Researcher: The target is HxlR, an HTH-type transcriptional activator from Bacillota.

Target sequence: MMAKLHYQEGDCPVLAVQNLIAGKWKLPILSQLSKGTKRFNELQKLLPDISQGILTHQLRELEQDGLVHREVYKEVPPKVEYSLTGIGQSFIPVLQVVCDWGKDYLKNQLKS

Starting nanobody, numbered sequentially along the chain: EVQLVESGGGLVQAGGSLRLSCVASGITELSAEMAWYRQPPGNERDWVATILDDELFYADSVKGRFTVSRDNAKNTLYLQMNSLEPEDTATYYCWDDYHEIWGQGTLVTVSS

Folding the sequences together gives this model.
């Protein structure tokens, strides 16, 4: 269990969510995992320009925050996979709203 | 381009030790998942060991005798082989899972 919750009575929920998904890569990672379980290198290939170290760190934080699950399958050779937890899945509708808003925003920026 | 070059193979007596190196070039850091395989004379390539980030996995036949490590500053993957047996005689290959490439191999011969 992580040391303590990011959110307490009186805390701003928007700030808590901002802290949960902060950074360049967490939303894209969650988006890819919404499409199915992935291995580390599959995720890295789907996220152009992410370094191995950054992806490791981002996945570790997402796992610590309870959004991503890491599973080690003891086969030969072994397989390690990442997937969304139930809480992680519950965030996907929020991500879709963000994506839809972003599409409209980008369309307006391309107008001359 | 990305290339892997193994070295450190040779002739050693049973009970002896060798340390193999796999130097990666054309990249800024080793891939998160890398592995050692070996191909005994006249046989298929067999999995030996995998490193995924900080986790280490070993085939049962080498567990306790072989150790994988990496030095990211030198872009080098190592295989420390102790208590060698004639059955360990093989060409040893380094595998980079992200780039899906093999090295050219280094021959290890363990004599009785």
């Amino acid at each position: 269990m992580m040391a303590k919750l990011h959110y307490q009575e009186g805390d701003c929920p928007v700030l808590a969510v901002q802290n949960l998904i902060a950074g360049k890569w967490k939303l894209p990672i969650l988006s890819q995992l919404s499409k199915g379980t992935k291995r580390f290198n599959e995720l890295q290939k789907l996220l152009p320009d992410i370094s191995q170290g950054i992806l490791t760190h981002q996945l570790r934080e997402l796992e610590q925050d309870g959004l991503v699950h890491r599973e080690v399958y003891k086969e030969v050779p072994p397989k390690v996979e990442y997937s969304l937890t139930g809480i992680g899945q519950s965030f996907i509708p929020v991500l879709q709203v963000v994506c839809d808003w972003g599409k409209d925003y980008l369309k307006n920026q391309l107008k001359s | 381009e990305v290339q892997l070059v193994e070295s450190g193979g040779g002739l050693v007596q049973a009970g002896g030790s060798l340390r193999l190196s796999c130097v990666a070039s054309g990249i800024t850091e080793l891939s998160a998942e890398m592995a050692w395989y070996r191909q005994p004379p006249g046989n298929e390539r067999d999995w030996v060991a995998t490193i995924l980030d900080d986790e280490l996995f070993y085939a049962d036949s080498v567990k306790g005798r072989f150790t994988v490590s990496r030095d990211n500053a030198k872009n080098t993957l190592y295989l420390q082989m102790n208590s060698l047996e004639p059955e360990d005689t093989a060409t040893y290959y380094c595998w980079d899972d992200y780039h899906e490439i093999w090295g050219q191999g280094t021959l290890v011969t363990v004599s009785s």

Modeller: All the structures and changes in binding discussed here are computed, and none is measured.

Researcher: What consequence does S31T in the nanobody have for binding to the target?

Modeller: Essentially none is predicted. S31, in CDR1, has no steady contact with the target, and threonine only grazes the target's Q52. The backbone of the binder's L30 also gains a hydrogen bond to Q52, but without clear benefit. The starting sequence remains the best design so far.

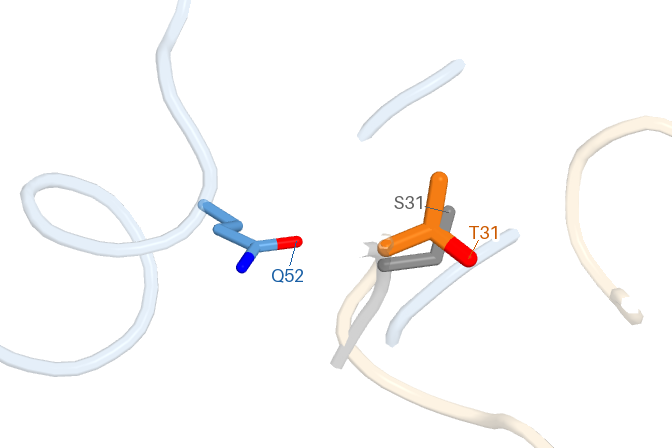
S31T beside the target's Q52, with the old side chain in gray, the new one in orange and target residues in blue. These views use one predicted model apiece and draw its polar contacts as dashes; the text counts only contacts that most of the models share.

Researcher: Will the target be bound less tightly after Y98W?

Modeller: Yes, far less tightly, according to the prediction. Y98, in CDR3, lies against the target's helical residues N41, Q44 and K45, and its backbone hydrogen-bonds to K45. With tryptophan, the binder has no reliable placement on the target. The larger ring system may not fit against that helix, so tyrosine stays.

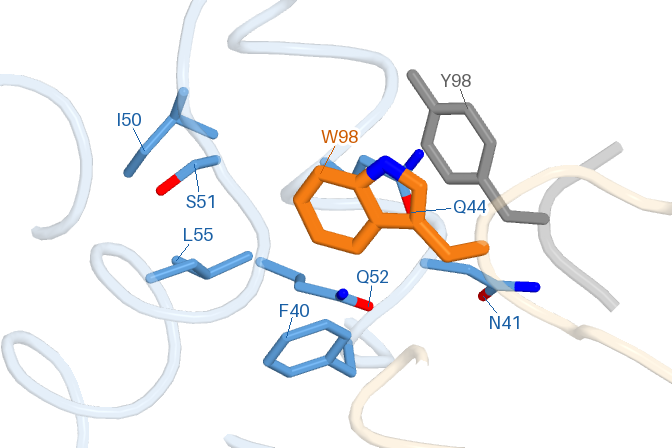
Y98W with target residues including F40, N41, Q44 and Q52.

Researcher: Would the binder bind better or worse after A32G/D97P?

Modeller: Much worse, the model suggests, and the pair is dropped. A32 in CDR1 rests on the target's F40 and Q52, while D97 in CDR3 forms a salt bridge with the target's R39 and a hydrogen bond to N41. Glycine removes the packing methyl group, and proline removes the charge and constrains the backbone. Either could matter, but the modelled complex is too uncertain to show new contacts.

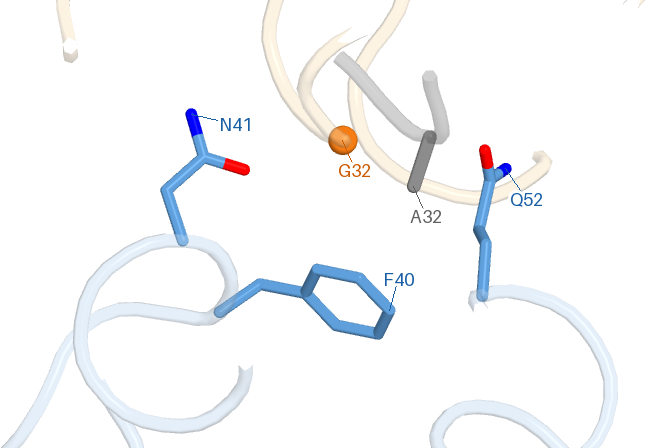
A32G with the target's F40, N41 and Q52.

Researcher: Judge the A32P/Y98K variant: does binding to the target drop?

Modeller: Yes, predicted binding drops sharply, and no dependable arrangement emerges. Proline may distort CDR1 where it meets the target's F40 and Q52. Lysine replaces the ring lying on the target's N41, Q44 and K45 with a positive charge, which K45 could repel. The two effects cannot be separated, and neither substitution is kept.

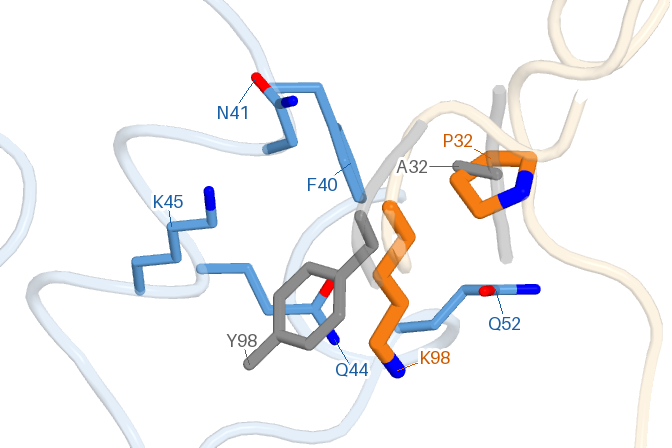
A32P/Y98K with the target's F40, N41, Q44, K45 and Q52.

Researcher: Would A32P/E55L hurt the binder's grip on the target?

Modeller: Yes, it is expected to weaken binding greatly. Besides putting proline at the contact with the target's F40 and Q52, it removes the charge that lets E55, in CDR2, pair with the target's R70. The binder's position again becomes uncertain. Proline is common to this design and the previous one, which makes it a suspect without proving the case. The starting sequence stands.

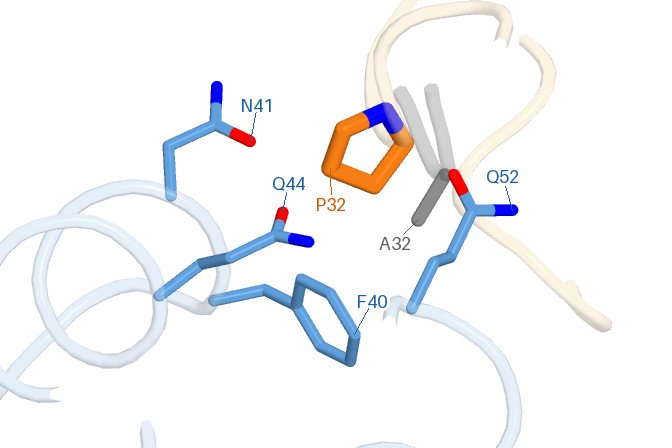
A32P with the target's F40, N41, Q44 and Q52.

Researcher: What does E29Q/F57K do to binding?

Modeller: Binding is computed to become far weaker, so this pair is set aside. E29 in CDR1 hydrogen-bonds to the backbone of the target's Q52, and F57 in CDR2 covers the target's V72, P78 and V80. Glutamine can still form hydrogen bonds, whereas a charged lysine is poorly suited to that nonpolar patch. Lysine is therefore the likelier cause, although there is no trustworthy structure to confirm it.

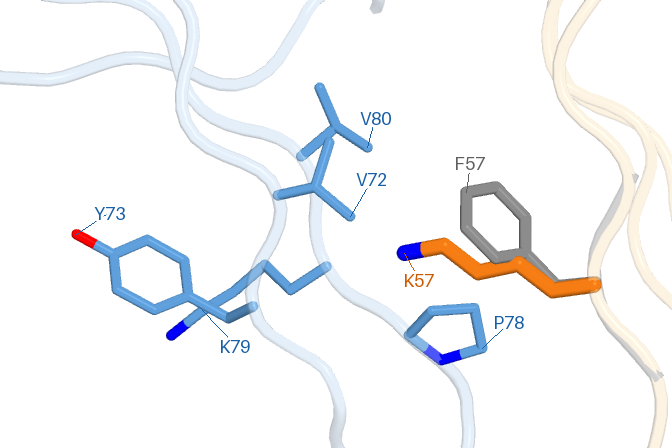
F57K, with the variant laid onto the earlier design's pose, near the target's V72, P78 and V80.

Researcher: Is the target held less tightly after F57V/Y98K?

Modeller: Yes, less tightly in the prediction. Valine is nonpolar but has much less reach than phenylalanine toward the target's V72, P78 and V80, and lysine again brings a positive charge toward the target's K45. Both aromatic contacts change at once and the docking is uncertain, so I cannot divide the blame. Neither is carried forward.

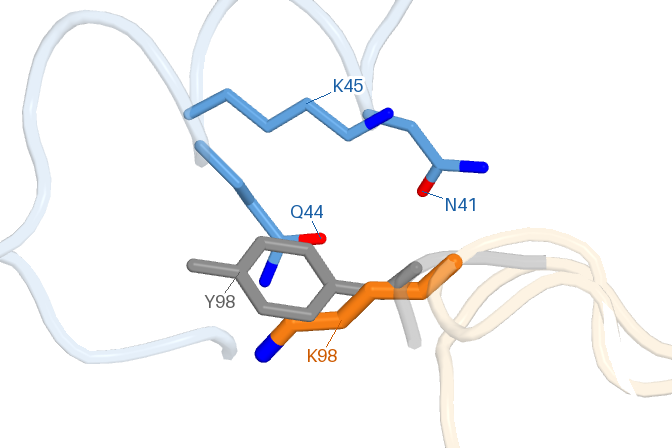
Y98K with the target's N41, Q44 and K45.

Researcher: Does the binder do better or worse with D54E/Y98W?

Modeller: Worse, by the prediction, and again without a well-defined complex. D54 in CDR2 only brushes the target's R60, and glutamate keeps its charge on a longer side chain. Tryptophan in place of the tyrosine on the target's N41, Q44 and K45 is already unfavorable alone, so it could account for the loss. The starting sequence is still the best design so far.

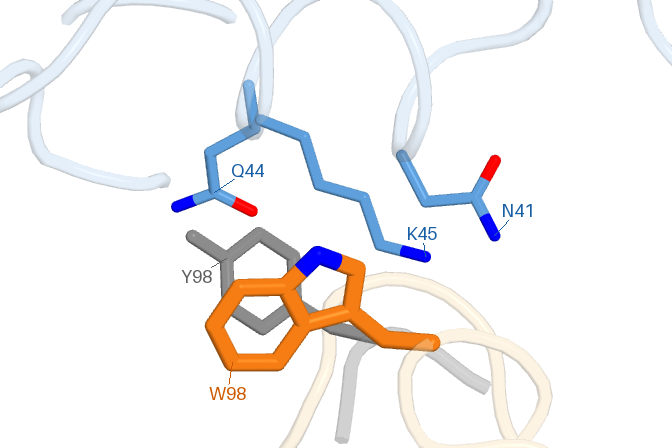
Y98W with the target's N41, Q44 and K45.

Researcher: Take Y98L next: does binding drop?

Modeller: No, predicted binding holds about steady. Leucine lies against the target's N41, Q44 and K45, as tyrosine does. The backbone hydrogen bond to K45 disappears, while the backbone of the binder's L30 gains one to the target's Q52. This suggests that position 98 needs an uncharged packing surface of suitable size more than an aromatic ring. With no clear gain, tyrosine stays.

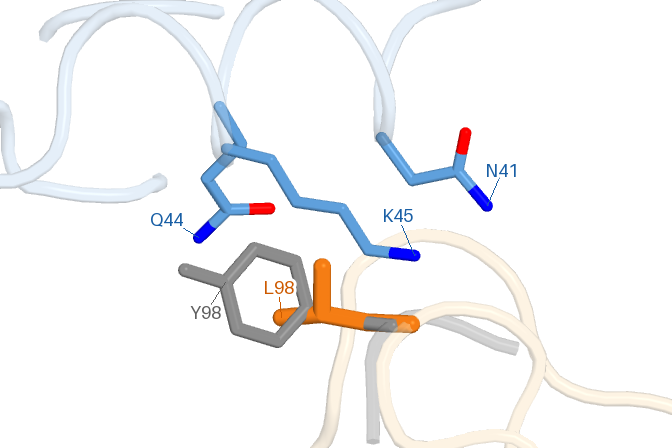
Y98L with the target's N41, Q44 and K45.

Researcher: Would the A32M/L52I variant hurt the binder's grip?

Modeller: No, it is predicted to improve it. Methionine keeps alanine's contacts with the target's F40 and Q52 and adds a backbone hydrogen bond to Q52. In CDR2, isoleucine sits on the target's V80, as leucine does. Elsewhere in the binder, the L30 backbone bonds to the target's Q52 and T50 meets P78, although D53 loses its hydrogen bond to the target's T56.

A long, flexible methionine may fit the surface by F40 more fully, but isoleucine could equally contribute. Both are carried forward in what is now the best design so far.

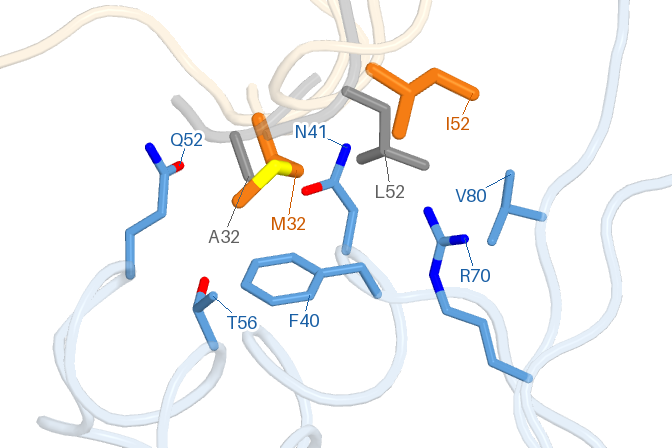
A32M/L52I with target residues including F40, Q52, T56 and V80.

Researcher: What consequence does S31H/F57L have on that background?

Modeller: Predicted binding becomes much weaker. Where serine just skims the target's Q52, histidine lies on F40 and hydrogen-bonds to Q44. Leucine at 57 still touches the target's V72 and P78. The binder's D97 gains a backbone hydrogen bond to the target's N41, while M32 stops packing against Q52.

These contacts do not readily explain so large a loss. Histidine may displace M32, or leucine may cover its patch less well than phenylalanine. Neither is kept.

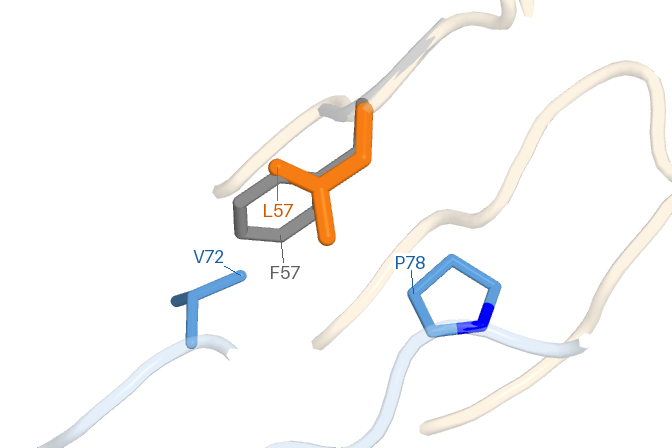
F57L, with the old binder laid onto the new pose, beside the target's V72 and P78.

Researcher: Will the target be bound less tightly after S31N/Y98H?

Modeller: Yes, far less tightly in the model, which cannot place the binder with confidence. Asparagine replaces a serine with little contact. Histidine is smaller and more polar than tyrosine, and may pack less well on the target's N41, Q44 and K45, though either substitution could be responsible. A32M/L52I remains the best design so far.

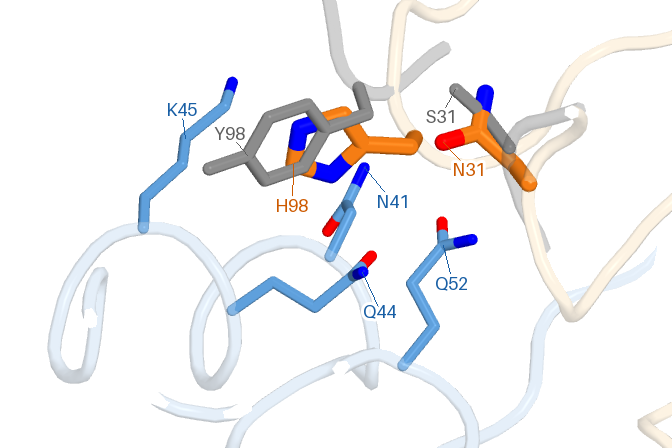
S31N/Y98H with the target's N41, Q44, K45 and Q52.

Researcher: Would binding be better or worse after E55Y?

Modeller: Worse, the prediction says. Glutamate forms a salt bridge with R70, on a strand of the target. Tyrosine instead hydrogen-bonds to R70 and lies against R70 and V72, while the binder's I52 reaches the target's K79. In this design, the added packing apparently does not repay the loss of a negative partner for R70. The substitution is dropped.

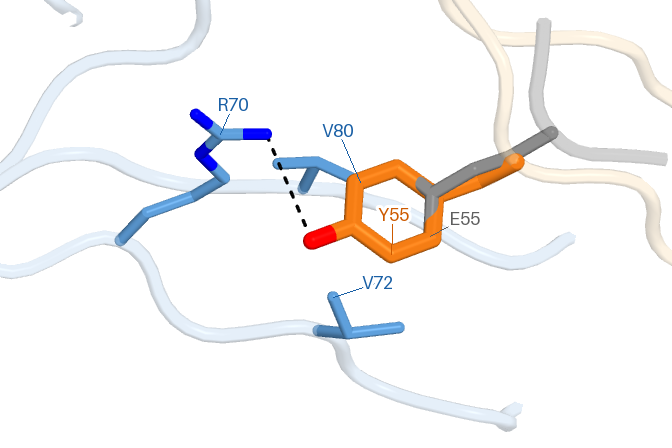
E55Y with the target's R70, V72 and V80.

Researcher: Judge the D53E variant: does binding drop?

Modeller: No, computed binding climbs. In the best design so far, D53 in CDR2 forms a salt bridge with the target's R60. Glutamate, longer by one methylene group, pairs with the target's R70, hydrogen-bonds to Y82 and packs against F40. The binder's I52 also picks up the target's K79.

The charge is unchanged and this is the only substitution, so the benefit probably comes from the extra reach. D53E joins A32M/L52I in the best design so far.

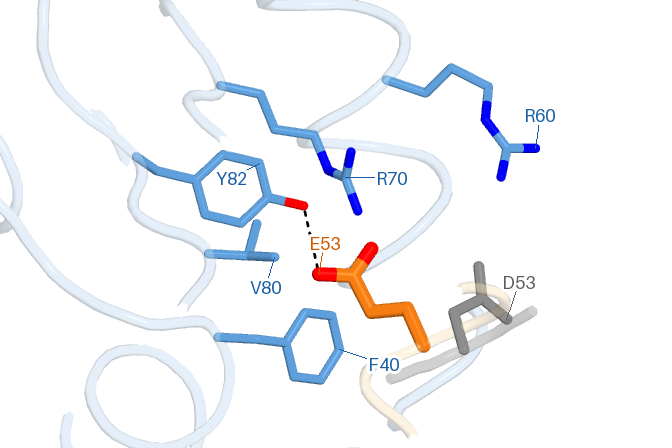
D53E with the target's F40, R60, R70, V80 and Y82.

Researcher: Would L30V/E33Q hurt the grip on the target?

Modeller: Yes, it is expected to weaken binding. Position 30 bonds to the target's Q52 through its backbone, and valine preserves that. E33, also in CDR1, forms a salt bridge with the target's R39, whereas neutral glutamine makes only glancing contact with R39, N41 and P78. The lost charge pair is the more plausible cause, though it is not tested alone. L30 and E33 stay.

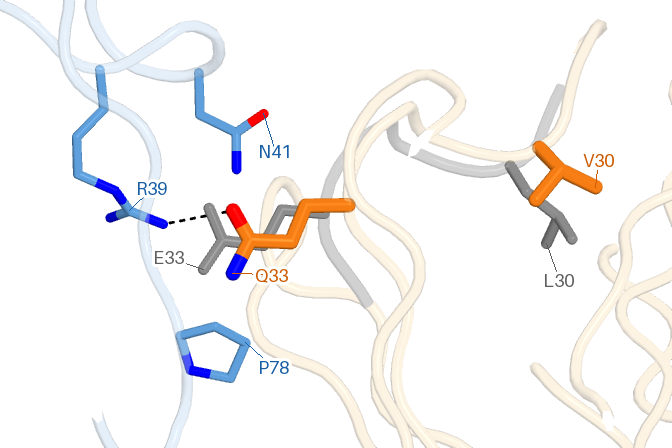
L30V/E33Q with the target's R39, N41 and P78.

Researcher: What effect does T50D/E55L have on binding?

Modeller: Binding is predicted to become stronger. Aspartate at 50, in CDR2, rests on the target's P78 as threonine does. Leucine at 55 gives up the salt bridge with the target's R70 and packs on V72. Meanwhile, the binder's D54 forms a salt bridge with R70, and E53 packs against the target's Y82.

With E53 and D54 both serving R70, position 55 may be free to make a nonpolar contact. E55Y lacks that support, and so does A32P/E55L, which also carries the proline. The share due to T50D is unknown, and both substitutions enter the best design so far.

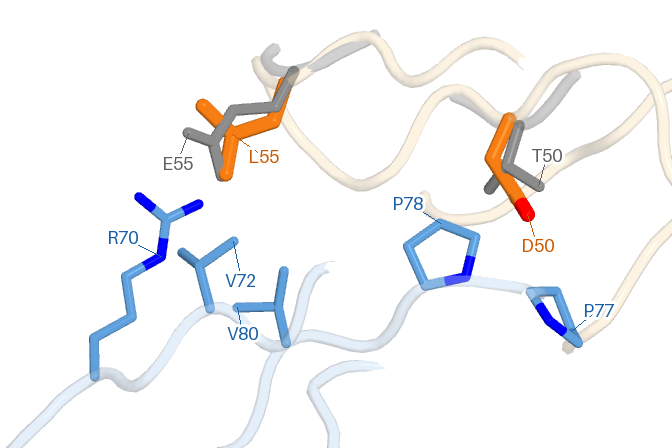
T50D/E55L with the target's R70, V72, P77, P78 and V80.

Researcher: Is the target bound less tightly after M32L/F57L?

Modeller: Yes, much less tightly, as modelled. Leucine at 32 still meets the target's F40 and Q52, and forms a backbone hydrogen bond to Q52. Leucine at 57 keeps the target's P78 but loses V72, and the binder's E53 no longer packs on the target's F40 or Y82. A smaller residue at 57 or a branched one at 32 may shift CDR2 out of place. The pair is not kept.

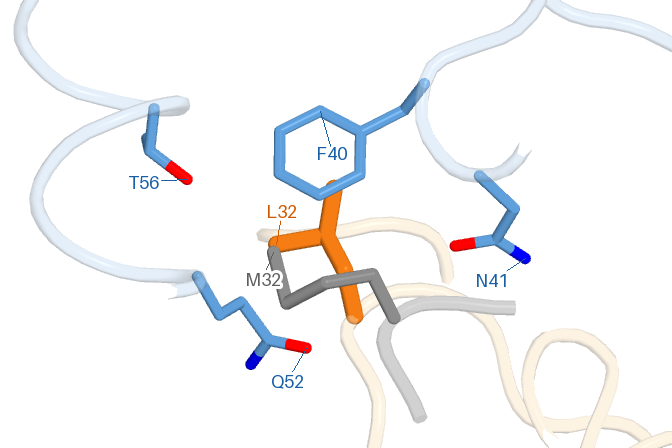
M32L with the target's F40, N41, Q52 and T56.

Researcher: Which design is best overall?

Modeller: The one carrying A32M/T50D/L52I/D53E/E55L. It is predicted to bind far better than the starting nanobody, and its interface is modelled with confidence.

Final sequence: EVQLVESGGGLVQAGGSLRLSCVASGITELSMEMAWYRQPPGNERDWVADIIEDLLFYADSVKGRFTVSRDNAKNTLYLQMNSLEPEDTATYYCWDDYHEIWGQGTLVTVSS

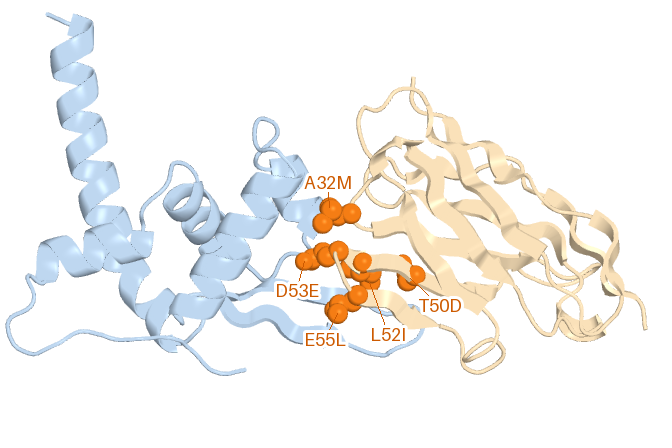
The whole final complex, with the target in pale blue, the binder in pale orange and the side chains that differ from the start as orange spheres.

Researcher: What does this target want from a binder?

Modeller: The predictions favor acidic side chains facing its basic residues. The binder's E33 and D97 pair with the target's R39, E100 with K45, and D54 with R70. At binder position 53, glutamate is preferred to aspartate, and in the final design it reaches the target's R60, R70, F40 and Y82.

They also favor nonpolar cover for the target's strand and loop from V72 to V80, supplied by the binder's framework W47 together with I52, L55 and F57. On the helical side, methionine at binder position 32 suits the target's F40 and Q52, and tyrosine or leucine at 98 suits N41, Q44 and K45.

The predictions argue against tryptophan at binder position 98, and against removing the charge at 55 unless other acidic residues take over the target's R70. Every design that replaces F57 also fares worse, as do those with glycine or proline at 32, glutamine at 33, proline at 97, or lysine or histidine at 98. Those substitutions all come in pairs, so the case against each is less certain.